# Designing a minibinder for a SUKH-3 domain protein

How should a binder meet a surface that mixes acidic side chains, tyrosine rings and scattered positive charges? Polar groups need partners to replace the water they lose, while rings need something to lie against. This is the problem posed by our target, a SUKH-3 domain containing protein from Bacillales.

Target sequence: MNNLSYDVKEILVQAGWNPNNKVDLSETVKFLEAMGYQVFDSVIAALRVFGGIEYKFKHPDGSLETFIFSPEEAVGDYYEKEDFEEFEARVKEPLVVVGEAYRGNLIMFISKSGKVYGKNGYSLFKFGDNIFEALDTLCLFRKPEEV

Starting design, a helical minibinder of 94 residues: MSPEEKKKENKKQEAVAKIIYEAYNIKGLDNPEKAEEIEKKHGVDSSLLYKKLHKAMKIAKKNFNMETLKKIEKLIEEDKFEELEKFLDEIINQ

This is the structural model for those sequences.
Amino acid sequence: MNNLSYDVKEILVQAGWNPNNKVDLSETVKFLEAMGYQVFDSVIAALRVFGGIEYKFKHPDGSLETFIFSPEEAVGDYYEKEDFEEFEARVKEPLVVVGEAYRGNLIMFISKSGKVYGKNGYSLFKFGDNIFEALDTLCLFRKPEEV
Amino acid sequence: MSPEEKKKENKKQEAVAKIIYEAYNIKGLDNPEKAEEIEKKHGVDSSLLYKKLHKAMKIAKKNFNMETLKKIEKLIEEDKFEELEKFLDEIINQ
């Protein structure tokens, strides 16, 4: 992955990731479809490469942070697709839940165009125009754009 | 309840729901350092607690249950997070 920054790649590799990671998504796609999603290519591309692993890294204050590309983990038994529709209206394109970050306090979405967003409560933040930019924002604690 | 009465009650519930989320966010459970301190002190998982809060709030609003919303608010304001989690579980599991 030539688009990954050095620091991000180190975090991924320490968790067991490698550039050839290729996750079987059959169960995850069934889960998303049962929620009512049409699972578009940008979601498949990200989950296939980065899924199946819980990533761990340290905040500058020394505390542990995590992220995982698992719609199942993000949603649990607590969210429905309809709970996220206000965010789709805000960004004006379809969003699909793809995981969670910051020990589960951020729910992550990928849009049809490949942009990456995260919600905290009613607030929505743009993490990047693509998954690689978003991983920099997420892992390096850069300030995302509030939407 | 008439459509007009439901609309008025929905507005009241949305106002209380906003206060509840603001009170929750003030506790700093989305801040890694503060969340860790609160989790250790009260024996709760901050992300799971928030997911339960979301679902329980949704149920209470759907049922026009202002008393439940007010109790949630009080438990948050008084830092009773273990009791809050138990109450949220009761709402979710009905």

All structures and outcomes here are computed rather than measured. Each step makes substitutions in the current lead, the best binder so far, beginning with the starting design.

## 1. K51M

Problem: Binder Lys51, in helix 3, forms a salt bridge with target Glu100, hydrogen-bonds to the backbone of Glu73 and Ala74, and lies against Tyr78 and Tyr79. What does K51M do?

Solution: The calculation strongly disfavors it and finds no reliable binding pose. Methionine is similarly long, but probably cannot replace the ammonium group's polar interactions.

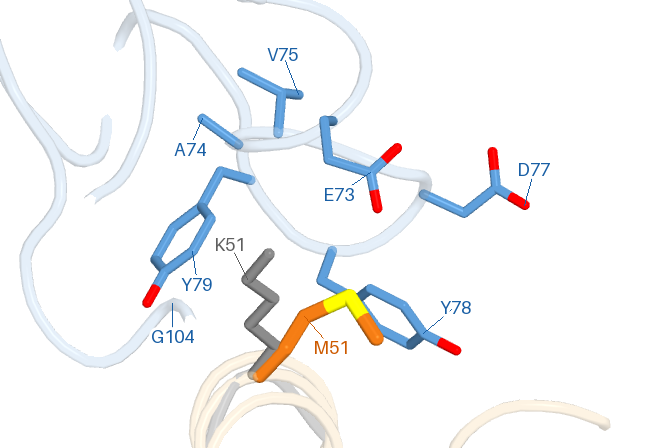
K51M overlaid on the earlier pose, with the old side chain gray, the new one orange, and target residues including Glu73, Ala74 and Tyr78 blue. Each close-up shows one of several predicted models, with close polar atoms joined by dashes; only those that persist from model to model count as bonds in the text.

## 2. D30T

Problem: Binder Asp30, in helix 1, hydrogen-bonds to target Asn120. How does D30T fare?

Solution: Predicted stability is essentially unchanged, so the current lead stays. Thr30 only grazes target Asn105, suggesting that the original hydrogen bond contributes little.

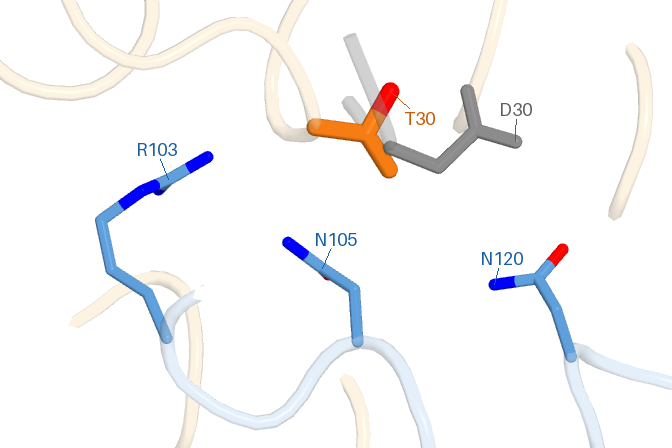
D30T with target Arg103, Asn105 and Asn120.

## 3. H54N

Problem: Binder His54, in helix 3, rests against target Tyr79 and Asp83 and hydrogen-bonds to the latter. What follows from H54N?

Solution: It is predicted to destabilize the complex greatly, leaving no dependable pose. Asparagine can donate hydrogen bonds, but may lack the ring's reach and packing surface.

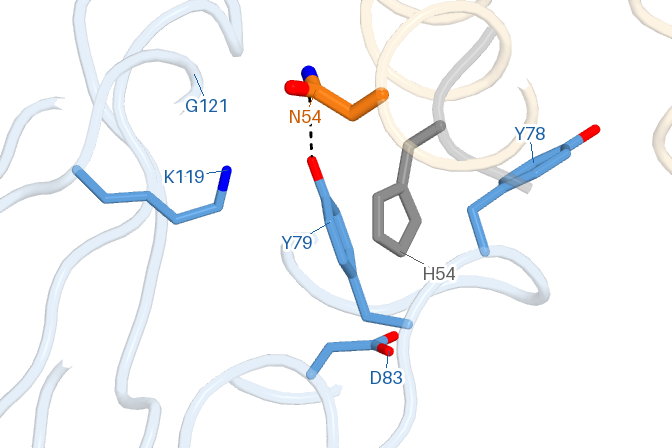
H54N with target Tyr78, Tyr79 and Asp83.

## 4. K51V

Problem: K51V replaces the binder lysine that reaches past target Tyr78 to Glu100. What does a compact, branched side chain do here?

Solution: Valine is heavily disfavored by the calculation, and the binder's placement becomes uncertain. Both charge and reach are lost, which likely explains the result.

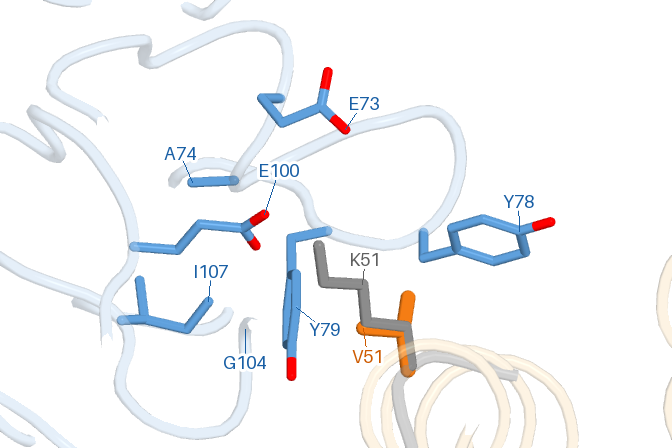
K51V overlaid on the earlier pose, with target Tyr78, Tyr79 and Glu100.

## 5. Y50H and K51I

Problem: In helix 3, binder Tyr50 touches target Gly121, while neighboring Lys51 pairs with target Glu100. What happens with Y50H and K51I together?

Solution: The pair is predicted to destabilize the complex severely, and no clear pose emerges. Losing lysine could suffice, so the histidine's effect remains unknown.

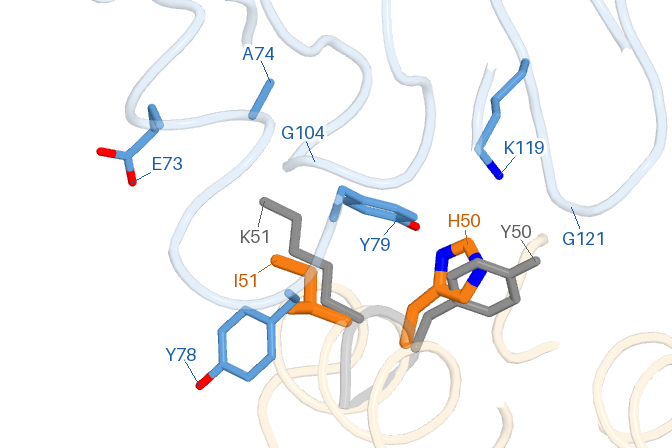
Y50H and K51I overlaid on the earlier pose, with target Tyr78, Tyr79 and Gly121.

## 6. A35Q and K51L

Problem: Binder Ala35, in helix 2, brushes target Arg103, and binder Lys51 engages target Glu100. How do A35Q and K51L fare?

Solution: The calculation strongly disfavors them and cannot place the binder reliably. The missing charge is again a suspect, though this step cannot separate the substitutions.

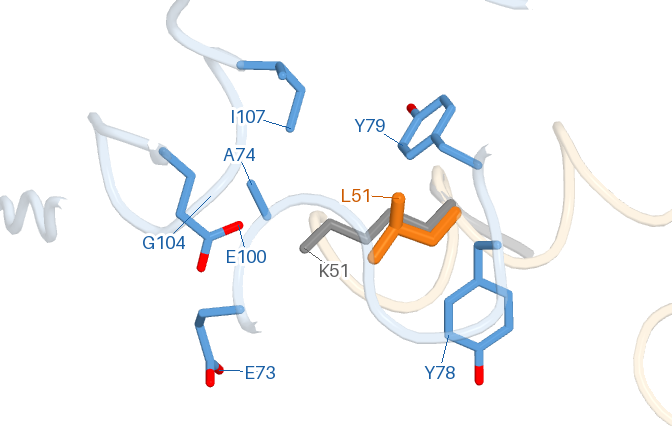
K51L overlaid on the earlier pose, with target Tyr78, Tyr79 and Glu100.

## 7. K51N and K55I

Problem: Like Lys51, binder Lys55 lies against target Tyr78, and it also hydrogen-bonds to the backbone of target Asp77. What do K51N and K55I bring?

Solution: A large destabilization is predicted, without a trustworthy pose. Asparagine is polar but probably too short and neutral to replace Lys51; the share due to K55I is unresolved.

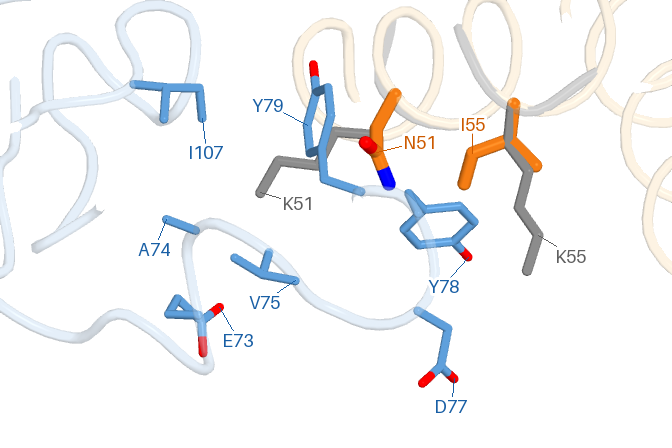
K51N and K55I overlaid on the earlier pose, with target Glu73, Asp77 and Tyr78.

## 8. E39W

Problem: Binder Glu39, in helix 2, forms a salt bridge with target Arg103. What is the effect of E39W?

Solution: It is disfavored by the calculation. Tryptophan can stack on arginine, but Trp39 finds no lasting target contact, so the salt bridge appears to go uncompensated.

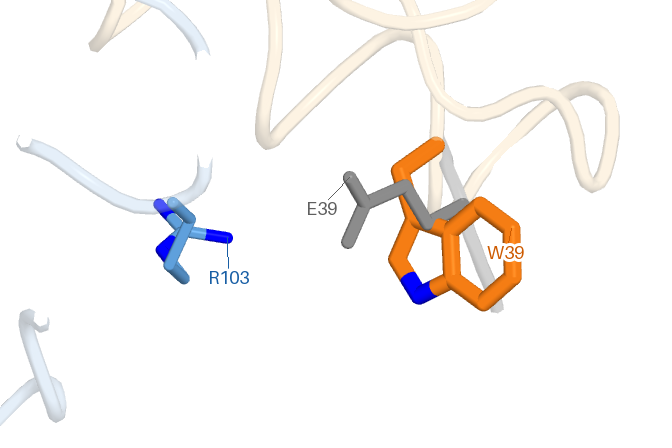
E39W with target Arg103.

## 9. L48W

Problem: Binder Leu48, in helix 3, sits against target Tyr78. What happens when L48W offers that ring an aromatic partner?

Solution: The substitution is predicted to destabilize the complex greatly. No convincing pose remains, perhaps because the indole is too bulky for this space.

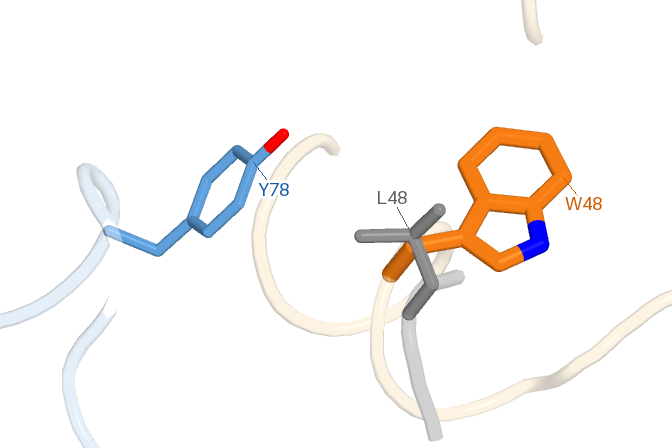
L48W overlaid on the earlier pose, with target Tyr78.

## 10. L48I and K52Y

Problem: Binder Leu48 and Lys52, a helical turn apart, both contact target Tyr78. How do L48I and K52Y affect the complex?

Solution: Together they are strongly disfavored by the calculation, with no settled pose. Altered branching or the added ring could disturb packing around Tyr78, but neither is tested alone.

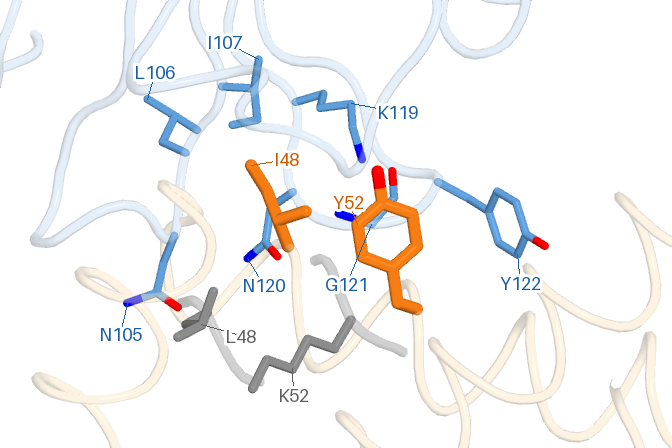
L48I and K52Y overlaid on the earlier pose, with target Asn105, Asn120 and Tyr122.

## 11. S46Y and S47D

Problem: In helix 3, binder Ser46 skims target Arg103 and Asn105, while binder Ser47 touches target Gly104 and hydrogen-bonds to the Arg103 backbone. What follows from S46Y and S47D?

Solution: The complex is predicted to be much less stable, and its arrangement is uncertain. Either added bulk or a carboxylate near the target backbone might be responsible.

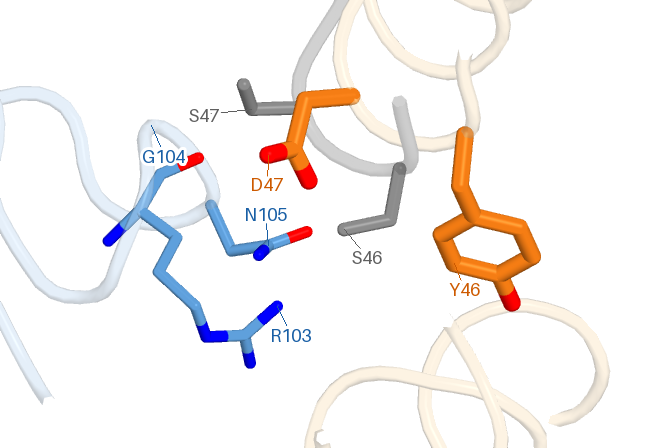
S46Y and S47D with target Arg103, Gly104 and Asn105.

## 12. K51L

Problem: Binder Lys51 contacts target Tyr78 and Tyr79 as well as Glu100. What does K51L do by itself?

Solution: The calculation strongly disfavors it, again without a reliable pose. This substitution could therefore account for step 6, and hydrophobic packing alone seems insufficient here.

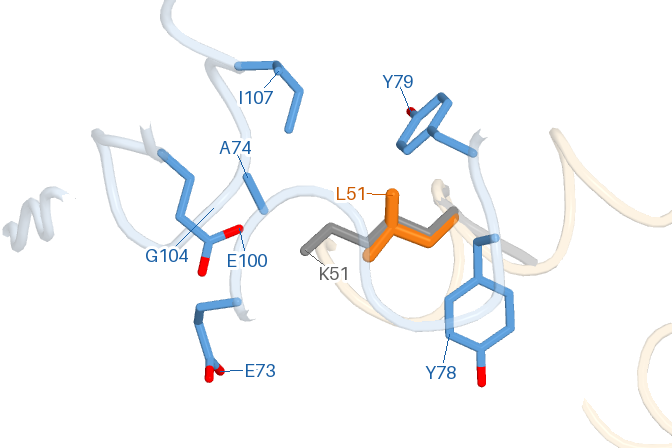
K51L overlaid on the earlier pose, with target Glu73, Tyr78 and Glu100.

## 13. L48V

Problem: L48V shortens the binder leucine that meets target Tyr78. How does a smaller side chain fare?

Solution: It is predicted to destabilize the complex. Val48 keeps no consistent target contact, presumably because it falls short of the ring. Taken with L48W, this suggests a narrow size preference.

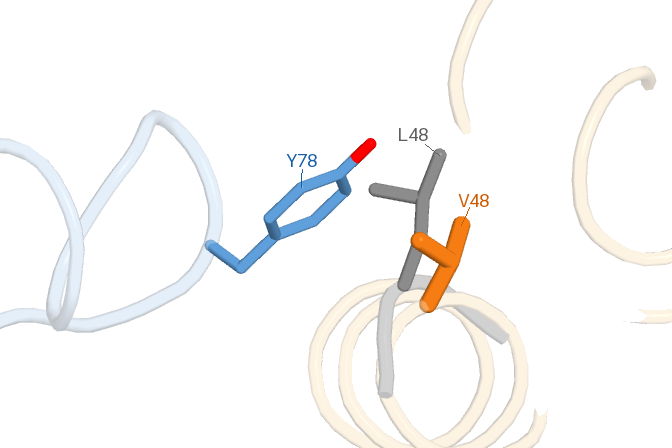
L48V with target Tyr78.

## 14. K58L

Problem: Binder Lys58, in helix 3, forms salt bridges with target Glu80 and Asp83. What does K58L change?

Solution: Leucine is sharply disfavored by the calculation, and no credible pose results. The two carboxylates probably need a positive partner. The starting design is still the current lead.

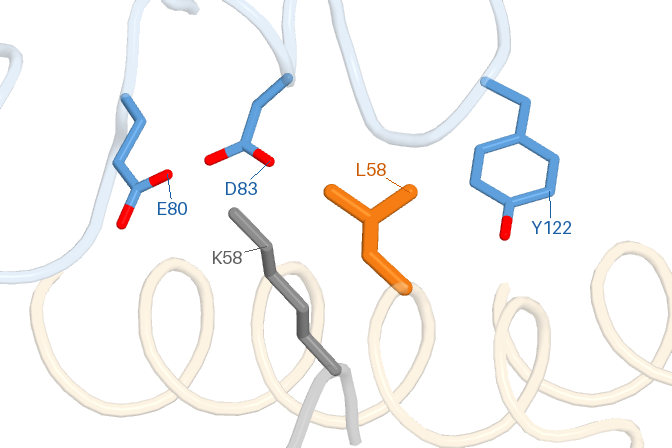
K58L with target Glu80, Asp83 and Tyr122.

## 15. E33K

Problem: Binder Glu33, in helix 2, lies near target Asp61, which is also negative. What does E33K do?

Solution: It is predicted to stabilize the complex and enters the current lead. Lys33 only lightly touches target Asp61 and Ser63, so relief of repulsion is likelier than a firm new bond.

Shifts elsewhere may contribute. Binder Ala17 and Tyr21 gain packing against target Tyr122 and Gly121, respectively, and binder Asn25 hydrogen-bonds to target Asn120. Binder Ser47 and Tyr50 lose their packing against target Gly104 and Gly121.

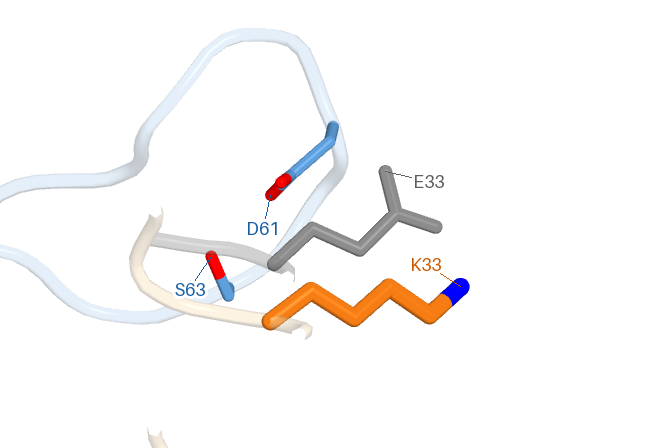
E33K with target Asp61 and Ser63.

## 16. E39Q

Problem: Binder Glu39 still pairs with target Arg103. What happens when E39Q puts a similarly shaped amide there?

Solution: The calculation strongly disfavors it and yields no secure pose, so Glu39 stays. Both replacements at this position suggest that charge matters, although the contacts do not explain why this loss exceeds that of E39W on the earlier lead.

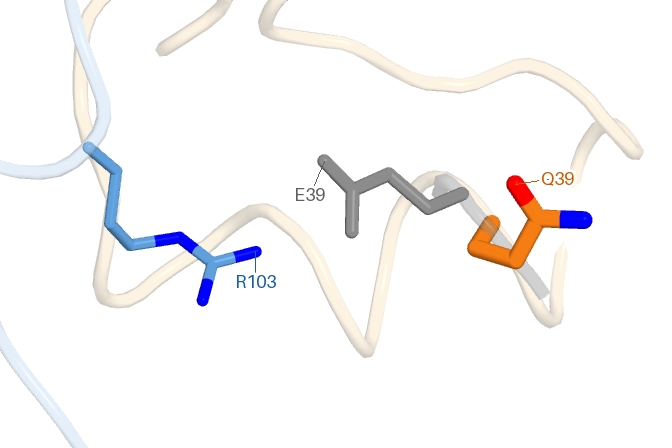
E39Q overlaid on the earlier pose, with target Arg103.

## 17. L29F and D30T

Problem: In helix 1, the backbone of binder Leu29 hydrogen-bonds to target Asn105, which binder Asp30 now just brushes. How do L29F and D30T fare together?

Solution: The pair is favored by the calculation, and both are carried forward. Phe29 keeps the backbone bond, Thr30 settles against Asn105, and binder His54 gains a hydrogen bond to the backbone of target Tyr78. Closer packing may explain the gain. D30T made little difference in step 2, but that was another background, so neither substitution earns sole credit.

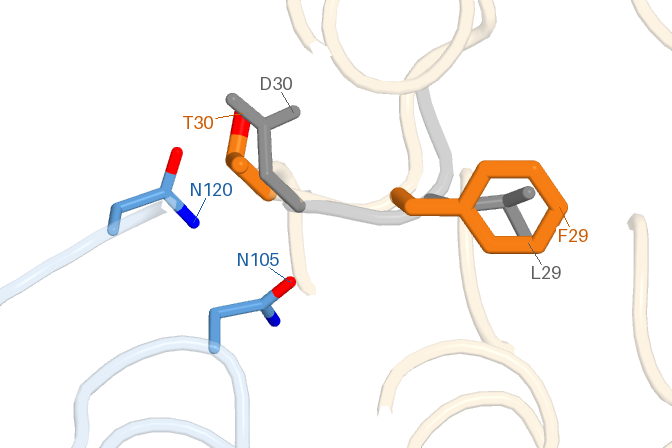
L29F and D30T with target Asn105 and Asn120.

## 18. G28F

Problem: Binder Gly28, in helix 1, has no persistent target contact. What does G28F do?

Solution: It is predicted to stabilize the complex and is kept. The backbone of Phe28 takes over the hydrogen bond to target Asn105 from binder Phe29, which now nestles against target Tyr102, Asn105 and Leu106. Hydrogen bonds from binder Glu14 to target Tyr122 and from binder His54 to the target Tyr78 backbone disappear. The benefit may be indirect, with the replacement of flexible glycine repositioning its neighbor.

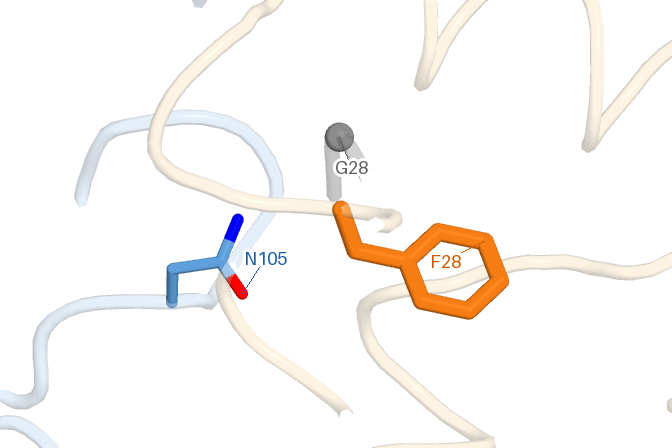
G28F with target Asn105, the old binder overlaid on the new pose.

## What this target wants from a binder

The best design carries G28F, L29F, D30T and E33K. The calculation strongly favors it over the start and models its interface with confidence.

Final sequence: MSPEEKKKENKKQEAVAKIIYEAYNIKFFTNPKKAEEIEKKHGVDSSLLYKKLHKAMKIAKKNFNMETLKKIEKLIEEDKFEELEKFLDEIINQ

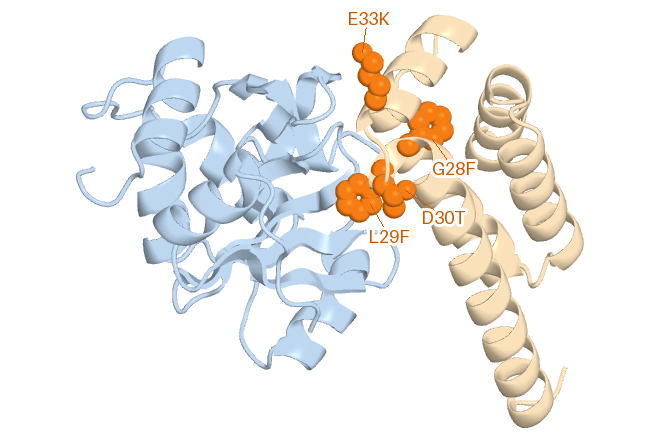
The final complex, with the target pale blue, the binder pale orange and side chains that differ from the start as orange spheres.

The predictions favor keeping the binder's helix 3 anchors: lysine at 51 for target Glu100 and nearby backbone, histidine at 54 for target Tyr79 and Asp83, lysine at 58 for target Glu80 and Asp83, and leucine at 48 against target Tyr78.

In helix 2, they favor complementary charges, with glutamate at 39 facing target Arg103 and lysine at 33 near target Asp61. In helix 1, they favor the combination of Phe28, Phe29 and Thr30, which offers a backbone hydrogen bond to target Asn105 and aromatic packing against target Tyr102 and Leu106.

They disfavor neutralizing the salt bridges at 39, 51 and 58, resizing Leu48, or trading His54 for a small amide. Replacing Ser46 and Ser47 with a bulky and an acidic residue is also disfavored, though that evidence concerns only the pair.